Our target is the bacterial 3-hydroxyacyl-[acyl-carrier-protein] dehydratase FabZ: MMNNKTVIDHREIAKILPHRYPFLLIDRVVHIDLENNEIIGQKNVTSNEGFFQGHFPNAAIMPGVLVIEAMAQTGGILVYQKGHVDKIAVLLKVSLAKFRRPIYPGDVIFIHAKAIHISSKGGKMQAKALVDEKVCVEAELSFALVEKEKL

We start from this 94-residue minibinder: GSAEDLATLNRLVAMAIRLFRVINKALAKLAKKGNKKDYELMQDLLEELDKIYDELRGAEEDFAEINKLTIDPKEVYKKIEKIAKKVEKIIKRN

The two are predicted to dock like this:
């Protein structure tokens, strides 16, 4: 059973990530293990999401690329918690991406992310998005860490 | 055969991941000590390993597609081992 306890709530996430509505996708964090570079983020998918208007008018399916974006946001929270608080993570590469199952309105996504490596320049992580304990999307993400002052 | 080749790729990926863990810990210690020179050297080794890791993952995709190794596993093993020795040397002097 997925953990239903909030570890980092939406207000805290808004202080960590620069993303805002409608591009802030992560609702809360339910698990974080800084020693093992692991985090689980949660996104509730609702019928009210603006992207369902266009994707697709006759068949509401969450765009796979937005699941990848949610994975990146989850990883950004981990990176911040590892001490890189003056940096913004910028996506460099998405590799080994597989879109195995569609995600629908009413689904709850648990995004499991594990950093393979992190340095002051950037890192690489493995991520899986699960609905009902089944993998829907998986990928590896490489990112650069950029000083906030350079934005 | 085919099963042996896949097992070899899996072992090389695991080897790279274990070395990443060693490098991650070393970077944290070097940062605390303020040894900027060795931190930068370790970052260079991290980048070398990251390129090798990407090659291995690409080889896994190729293997799934055409059932052939597109890398030389002995040469990749030697590259990872060489990086590991350089990592160890930096760790020992710190």
């Amino acid at each position: 059973m997925m953990n239903n306890k909030t570890v980092i709530d939406h207000r805290e996430i808004a202080k960590i990530l620069p993303h805002r509505y409608p591009f802030l996708l992560i609702d809360r964090v339910v698990h974080i293990d800084l020693e093992n570079n692991e985090i689980i983020g949660q996104k509730n998918v609702t019928s009210n999401e603006g992207f369902f208007q266009g994707h697709f008018p006759n068949a509401a399916i969450m765009p796979g690329v937005l699941v990848i974006e949610a994975m990146a946001q989850t990883g950004g929270i981990l990176v911040y918690q590892k001490g890189h608080v003056d940096k913004i993570a910028v996506l460099l590469k998405v590799s080994l991406a597989k879109f195995r199952r569609p995600i629908y309105p009413g689904d709850v996504i648990f995004i499991h992310a594990k950093a393979i490596h992190i340095s002051s320049k950037g890192g690489k992580m493995q991520a899986k998005a699960l609905v009902d304990e089944k993998v829907c999307v998986e990928a590896e993400l490489s990112f650069a860490l950029v000083e906030k002052e350079k934005l | 055969g085919s099963a042996e080749d896949l097992a070899t790729l899996n072992r090389l990926v695991a080897m790279a991941i274990r070395l990443f863990r060693v490098i991650n810990k070393a970077l944290a210690k070097l940062a605390k000590k303020g040894n900027k020179k060795d931190y930068e050297l370790m970052q260079d080794l991290l980048e070398e390993l990251d390129k090798i890791y990407d090659e291995l993952r690409g080889a896994e995709e190729d293997f799934a597609e055409i059932n052939k190794l597109t890398i030389d596993p002995k040469e990749v093993y030697k590259k990872i081992e060489k990086i590991a020795k350089k990592v160890e040397k930096i760790i020992k002097r710190n």

The site is mostly strand, centred on target residues I116 through S119 and the adjoining loop at S120 and K121. Nearby, FabZ offers the charges of K93, K124 and E140, and the hydrophobic L96. The binder meets this surface with two helices, the first carrying F20 and N24, the second presenting a row of side chains from Y39 to E61. Every structure and binding change we discuss is computed, with nothing measured at the bench.

## Design 1: N24D

Incorporating N24D is predicted to leave affinity about the same. On helix 1, N24 hydrogen bonds to the target backbone at I116 and I118 and rests against H117. Aspartate keeps only the I118 bond but adds one to target N37, perhaps an even trade. We keep the starting design.

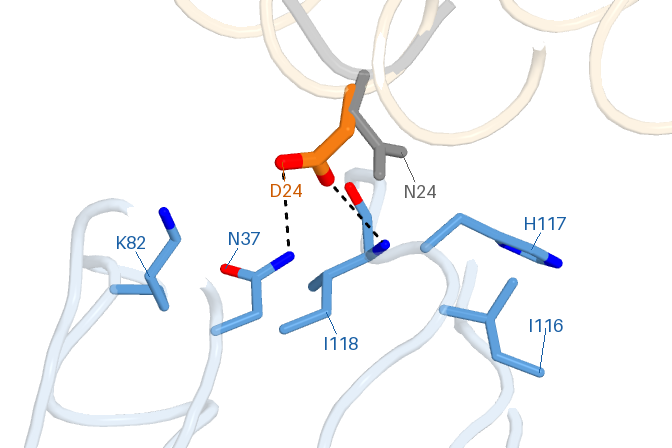
Here is N24D, with the old side chain gray, the new one orange, and target residues, including N37, I116 and I118, blue. Each close-up shows one of several predicted models, with close polar atoms joined by dashes; a bond that most other predictions lack is treated as absent in the text.

## Design 2: F20N, Q43T, L46Y

With F20N, Q43T and L46Y applied, predicted binding falls sharply. Beforehand, F20 covers target I116 and H117, L46 also meets H117, and Q43 lies along target S119 to K121. The variant cannot be placed reliably, so lost hydrophobic cover and crowding by tyrosine are only possibilities.

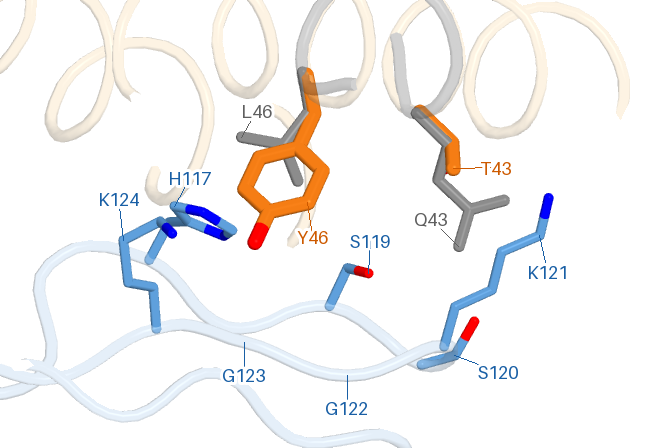
Q43T and L46Y are laid onto the earlier pose beside target H117 and S119 to K124.

## Design 3: N24E, Q43E, E65K

Carrying N24E, Q43E and E65K, the binder improves in predicted binding and becomes the running best. E24 trades backbone bonds for a hydrogen bond to target N37 and a salt bridge with K82. E43 keeps glutamine's contacts and adds hydrogen bonds to target S119 and the backbone of S120 and K121, a natural fit for a carboxylate. K65 makes no lasting contact. This design alone cannot apportion the credit.

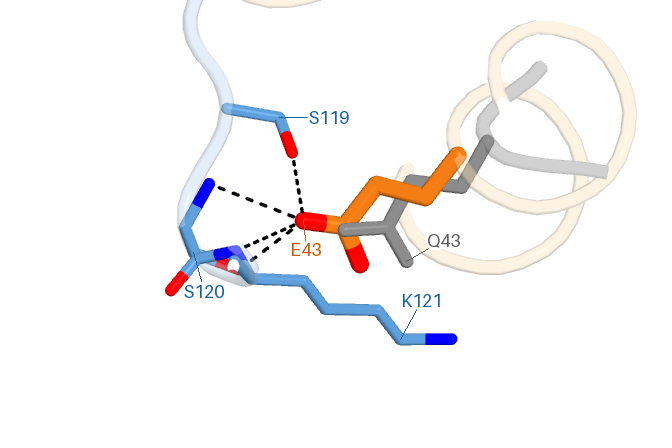
Q43E appears beside target S119, S120 and K121.

## Design 4: R21N, D50Q

Incorporating R21N and D50Q is expected to reduce affinity greatly. In the running best, R21 bonds to the backbone of target E35, while D50 hydrogen bonds to target H117 and pairs with K124. Neutral glutamine cannot form that salt bridge, a plausible cause, but we have two edits and no trustworthy structure.

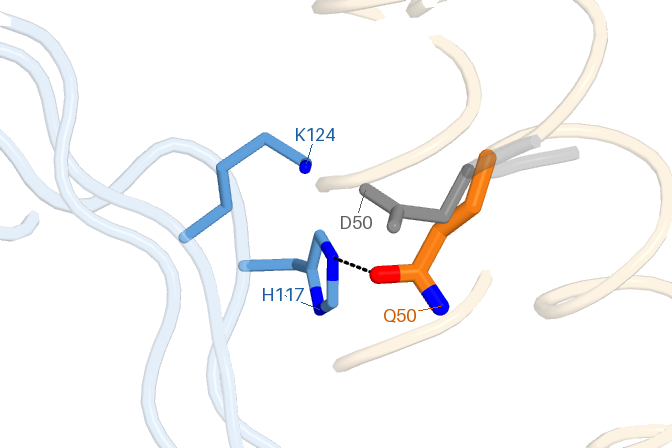
We see D50Q with target H117 and K124.

## Design 5: R21K, L46Q

With R21K and L46Q applied, modelled binding is essentially maintained. K21 gives up the bond to target E35, suggesting it is dispensable. Q46 stays against target H117, and its amide adds a hydrogen bond to S119. Neither edit is carried forward.

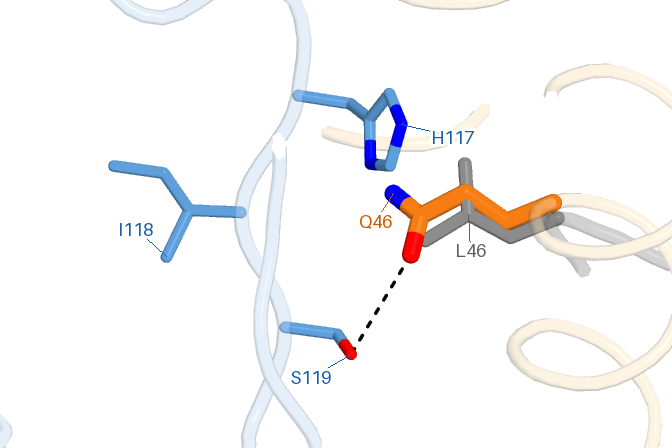
L46Q is shown with target H117, I118 and S119.

## Design 6: D44G, E61L

Carrying D44G and E61L, the binder is predicted to bind less well than the running best. Position 61 touches target L96 either way. Glycine removes D44's salt bridge to target K121 and may loosen helix 2. Binder E43 also loses its backbone bond to K121, and D50 its packing against target H117. D44G is the likelier cause, though it is not tested alone.

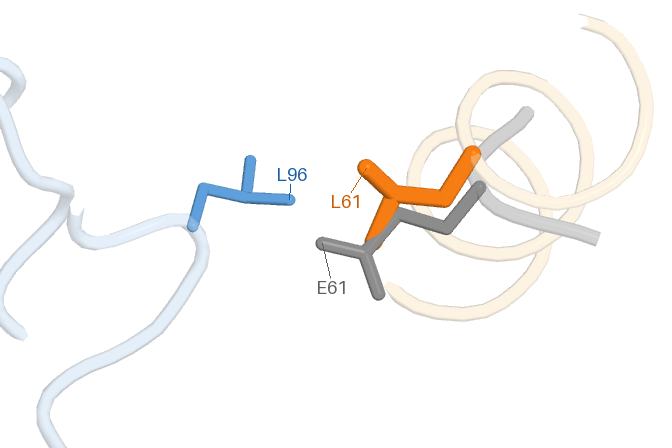
E61L sits beside target L96.

## Design 7: E24N, L46M, G58E

Incorporating E24N, L46M and G58E leaves computed affinity much as it was. N24 returns to the target backbone at I116 and I118, flexible M46 reaches both H117 and S119, and E58 finds no steady partner. Binder E47 gains a salt bridge to target K121, yet the running best stands.

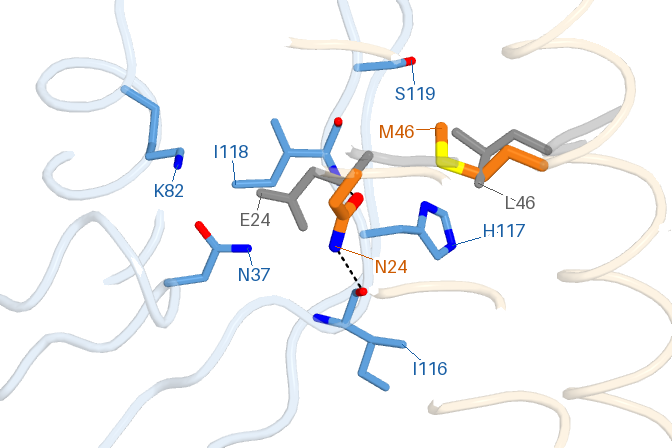
E24N and L46M appear with target N37, K82 and I116 to S119.

## Design 8: F20I, Y39R, R57H

With F20I, Y39R and R57H applied, binding is predicted to be far weaker. The originals span the site: F20 on target I116 and H117, Y39 on S120, and R57 against L96 and paired with E140. Histidine, shorter and mostly neutral, probably cannot sustain that pairing, but without a dependable pose we cannot single out an edit.

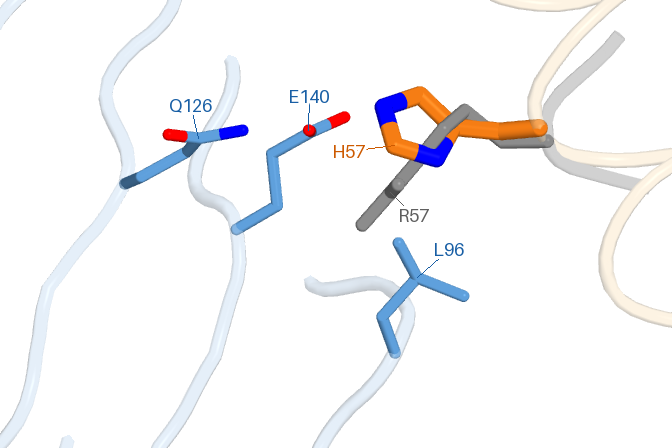
R57H is drawn with target L96, Q126 and E140.

## Design 9: E24N

Carrying E24N alone, the binder roughly matches the running best in predicted binding. Asparagine exchanges target N37 and K82 for the backbone of I116 and I118, plus contact with H117. The two arrangements seem comparable, which points toward Q43E in design 3, although E65K is not excluded. We keep E24.

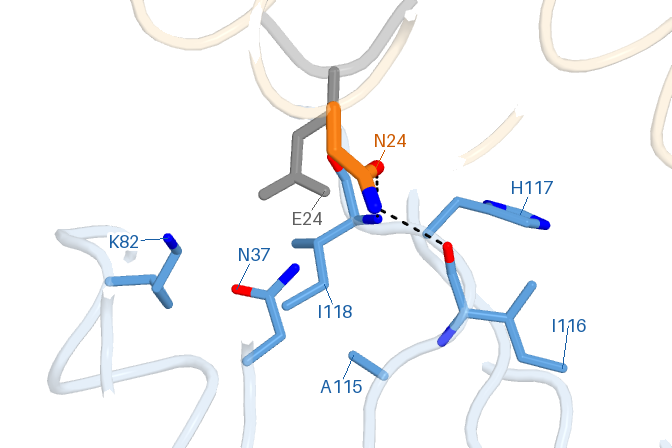
We see E24N with target N37, K82 and A115 to I118.

## Design 10: R21N, D50S

Incorporating R21N and D50S is predicted to cost a great deal of affinity. N21 only grazes target I116. S50 hydrogen bonds to target K124 but loses the salt bridge and the hold on H117, while binder L27, Y39 and E43 lose contacts at target S119 and S120. Since design 5 tolerates losing R21's bond, suspicion falls on D50S, though R21N may contribute.

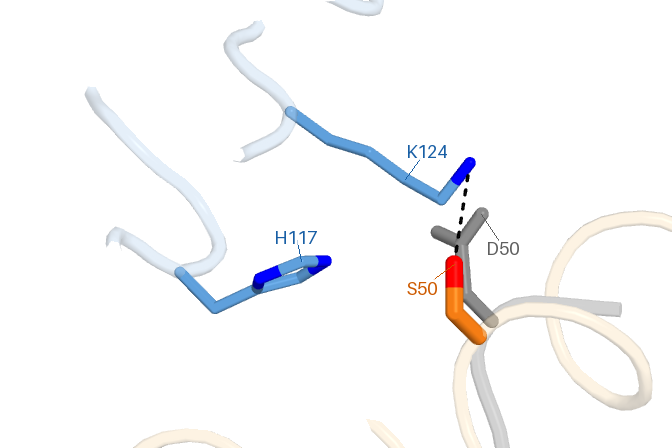
D50S faces target H117 and K124.

## Design 11: E43D, L46I

With E43D and L46I applied, predicted binding holds about level. The shorter D43 still reaches target S119 and K121 but drops the hydrogen bonds to the loop, so those may not all be needed. I46 packs against target H117 as leucine does. The running best is unchanged.

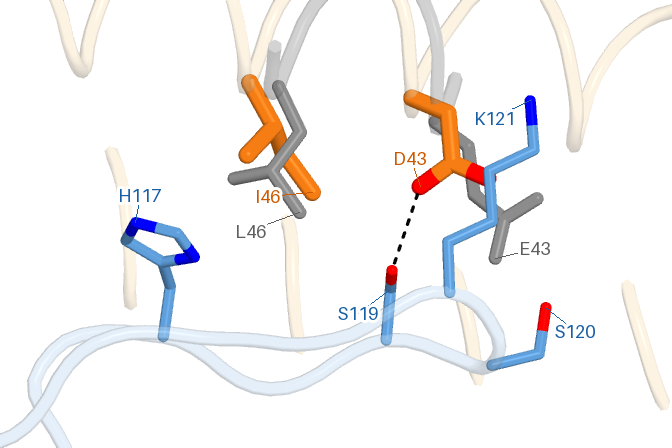
E43D and L46I appear with target H117 and S119 to K121.

## Design 12: L27H

Carrying L27H, the binder is weaker in modelled binding. On helix 1, leucine sits against target S119, which histidine hardly brushes. Binder Y39 also lets go of target S120, and E43 loses its bond to S119. The rigid, polar ring may fit poorly and unsettle its neighbours.

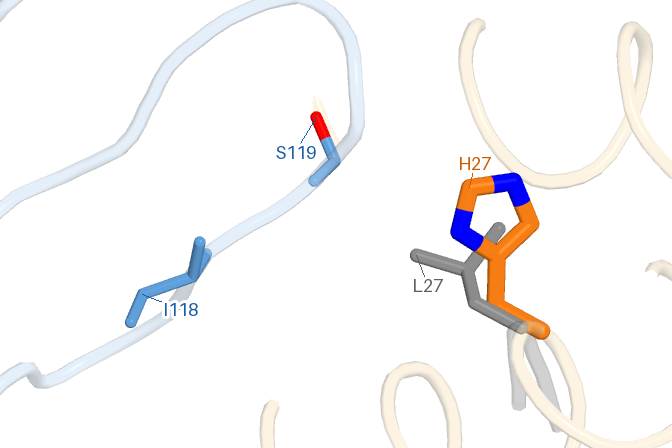
L27H is shown beside target I118 and S119.

## Design 13: R57E

Incorporating R57E is expected to lower affinity severely. The salt bridge to target E140 gives way to two neighbouring negative charges, and the packing on L96 disappears. E57 does pair with target K93 and bond to S95, but apparently cannot compensate. Farther away, binder L27 and Y39 lose contacts too, suggesting the disturbance spreads along the interface.

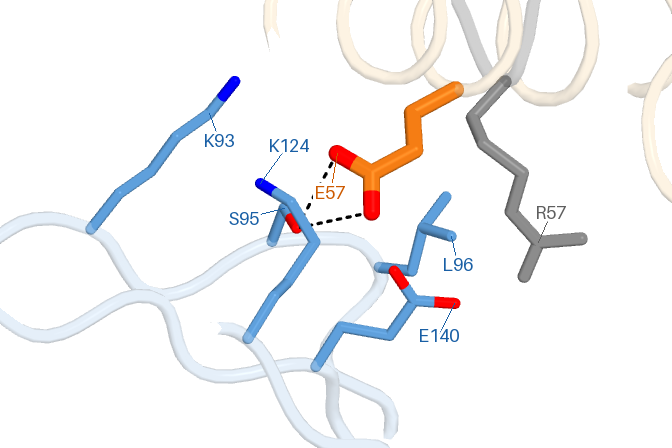
R57E is drawn among target K93, S95, L96 and E140.

## Design 14: I17L, E24N

With I17L and E24N applied, predicted binding is enhanced, giving a new running best. I17 has no consistent contact, whereas L17, branching farther from the helix, reaches the hydrophobic target I116. N24 bonds to that residue's backbone and leans on H117. Because E24N alone makes little difference in design 9, the leucine probably supplies the gain.

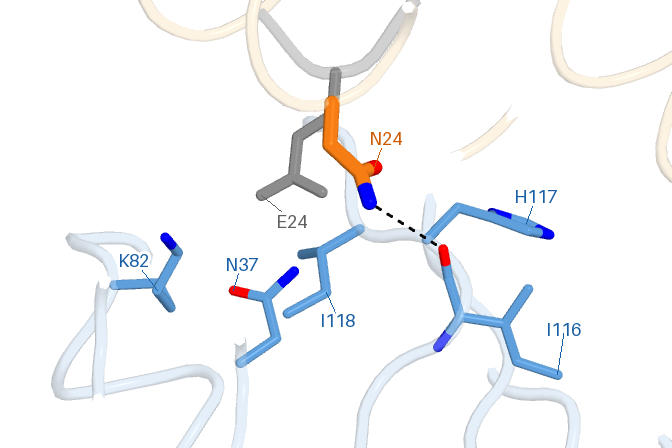
E24N appears with target N37, K82 and I116 to I118.

## Design 15: L46V

Carrying L46V, the binder is predicted to bind better and takes over as the running best. Both side chains pack against target H117, so the contacts do not explain the gain. Perhaps the smaller valine lets helix 2 settle more comfortably.

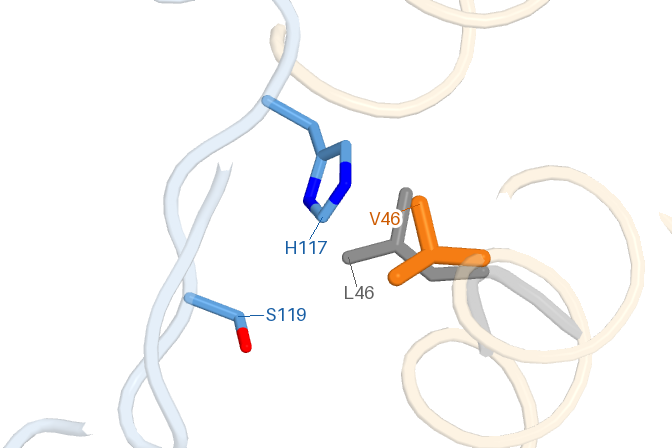
L46V sits beside target H117 and S119.

## Design 16: D50Y, Y53N, R57H

Incorporating D50Y, Y53N and R57H reduces computed affinity drastically. Beforehand, Y53 lies across target I116, K124 and E140 and hydrogen bonds to Q126 and E140, flanked by the salt bridges of D50 and R57. The edits remove that ring and both charges, plausibly too much at once, though no reliable placement emerges to confirm it.

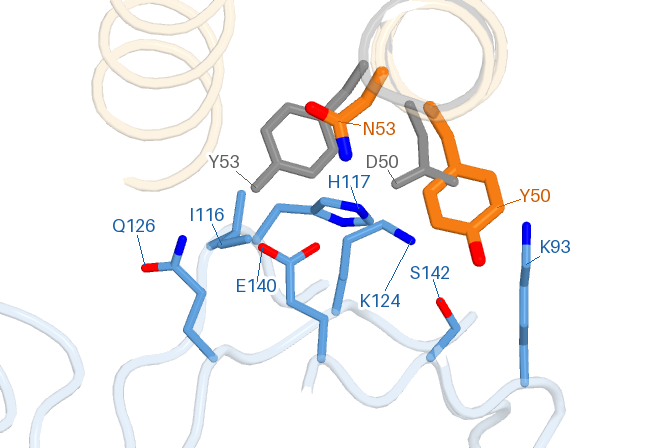
Y53N and D50Y are laid onto the earlier pose near target I116, H117, K124, Q126 and E140.

## What the predictions favor

The best overall is design 15, which carries I17L, Q43E, L46V and E65K and is predicted to bind far better than the start: GSAEDLATLNRLVAMALRLFRVINKALAKLAKKGNKKDYELMEDLVEELDKIYDELRGAEEDFAKINKLTIDPKEVYKKIEKIAKKVEKIIKRN

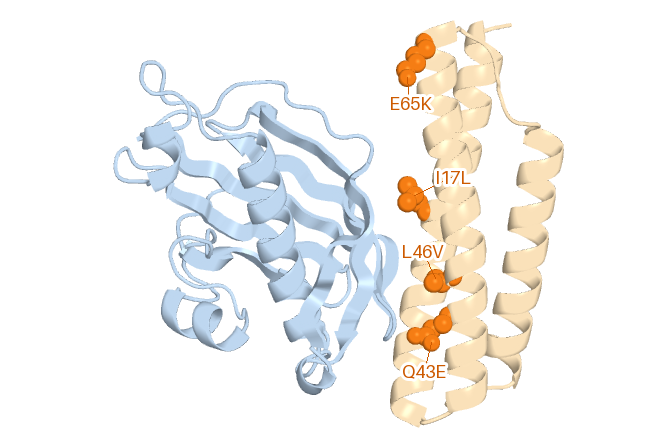
The whole final complex shows the target pale blue, the binder pale orange, and side chains that differ from the start as orange spheres.

So what does FabZ want? Along binder helix 2, the predictions favor complementary charges: R57 opposite target E140, and D50 opposite K124 and H117, with aromatic Y53 between them. The evidence is most direct for R57, since the other two change only alongside further edits. Binder D54 pairs with target K93 and K124 but is never varied.

Over target I116 and H117, they favor hydrophobic cover from binder L17, F20 and a compact V46. Around target S119 to K121, they favor leucine at binder position 27 and probably an acid at 43, with Y39 holding the loop. Binder position 24 is forgiving, accepting asparagine, aspartate or glutamate, and 46 appears to tolerate several medium-sized side chains.

They argue against an acid at binder position 57 or histidine at 27 and, less certainly, against removing the charge at 50, replacing the ring at 20, or putting glycine at 44.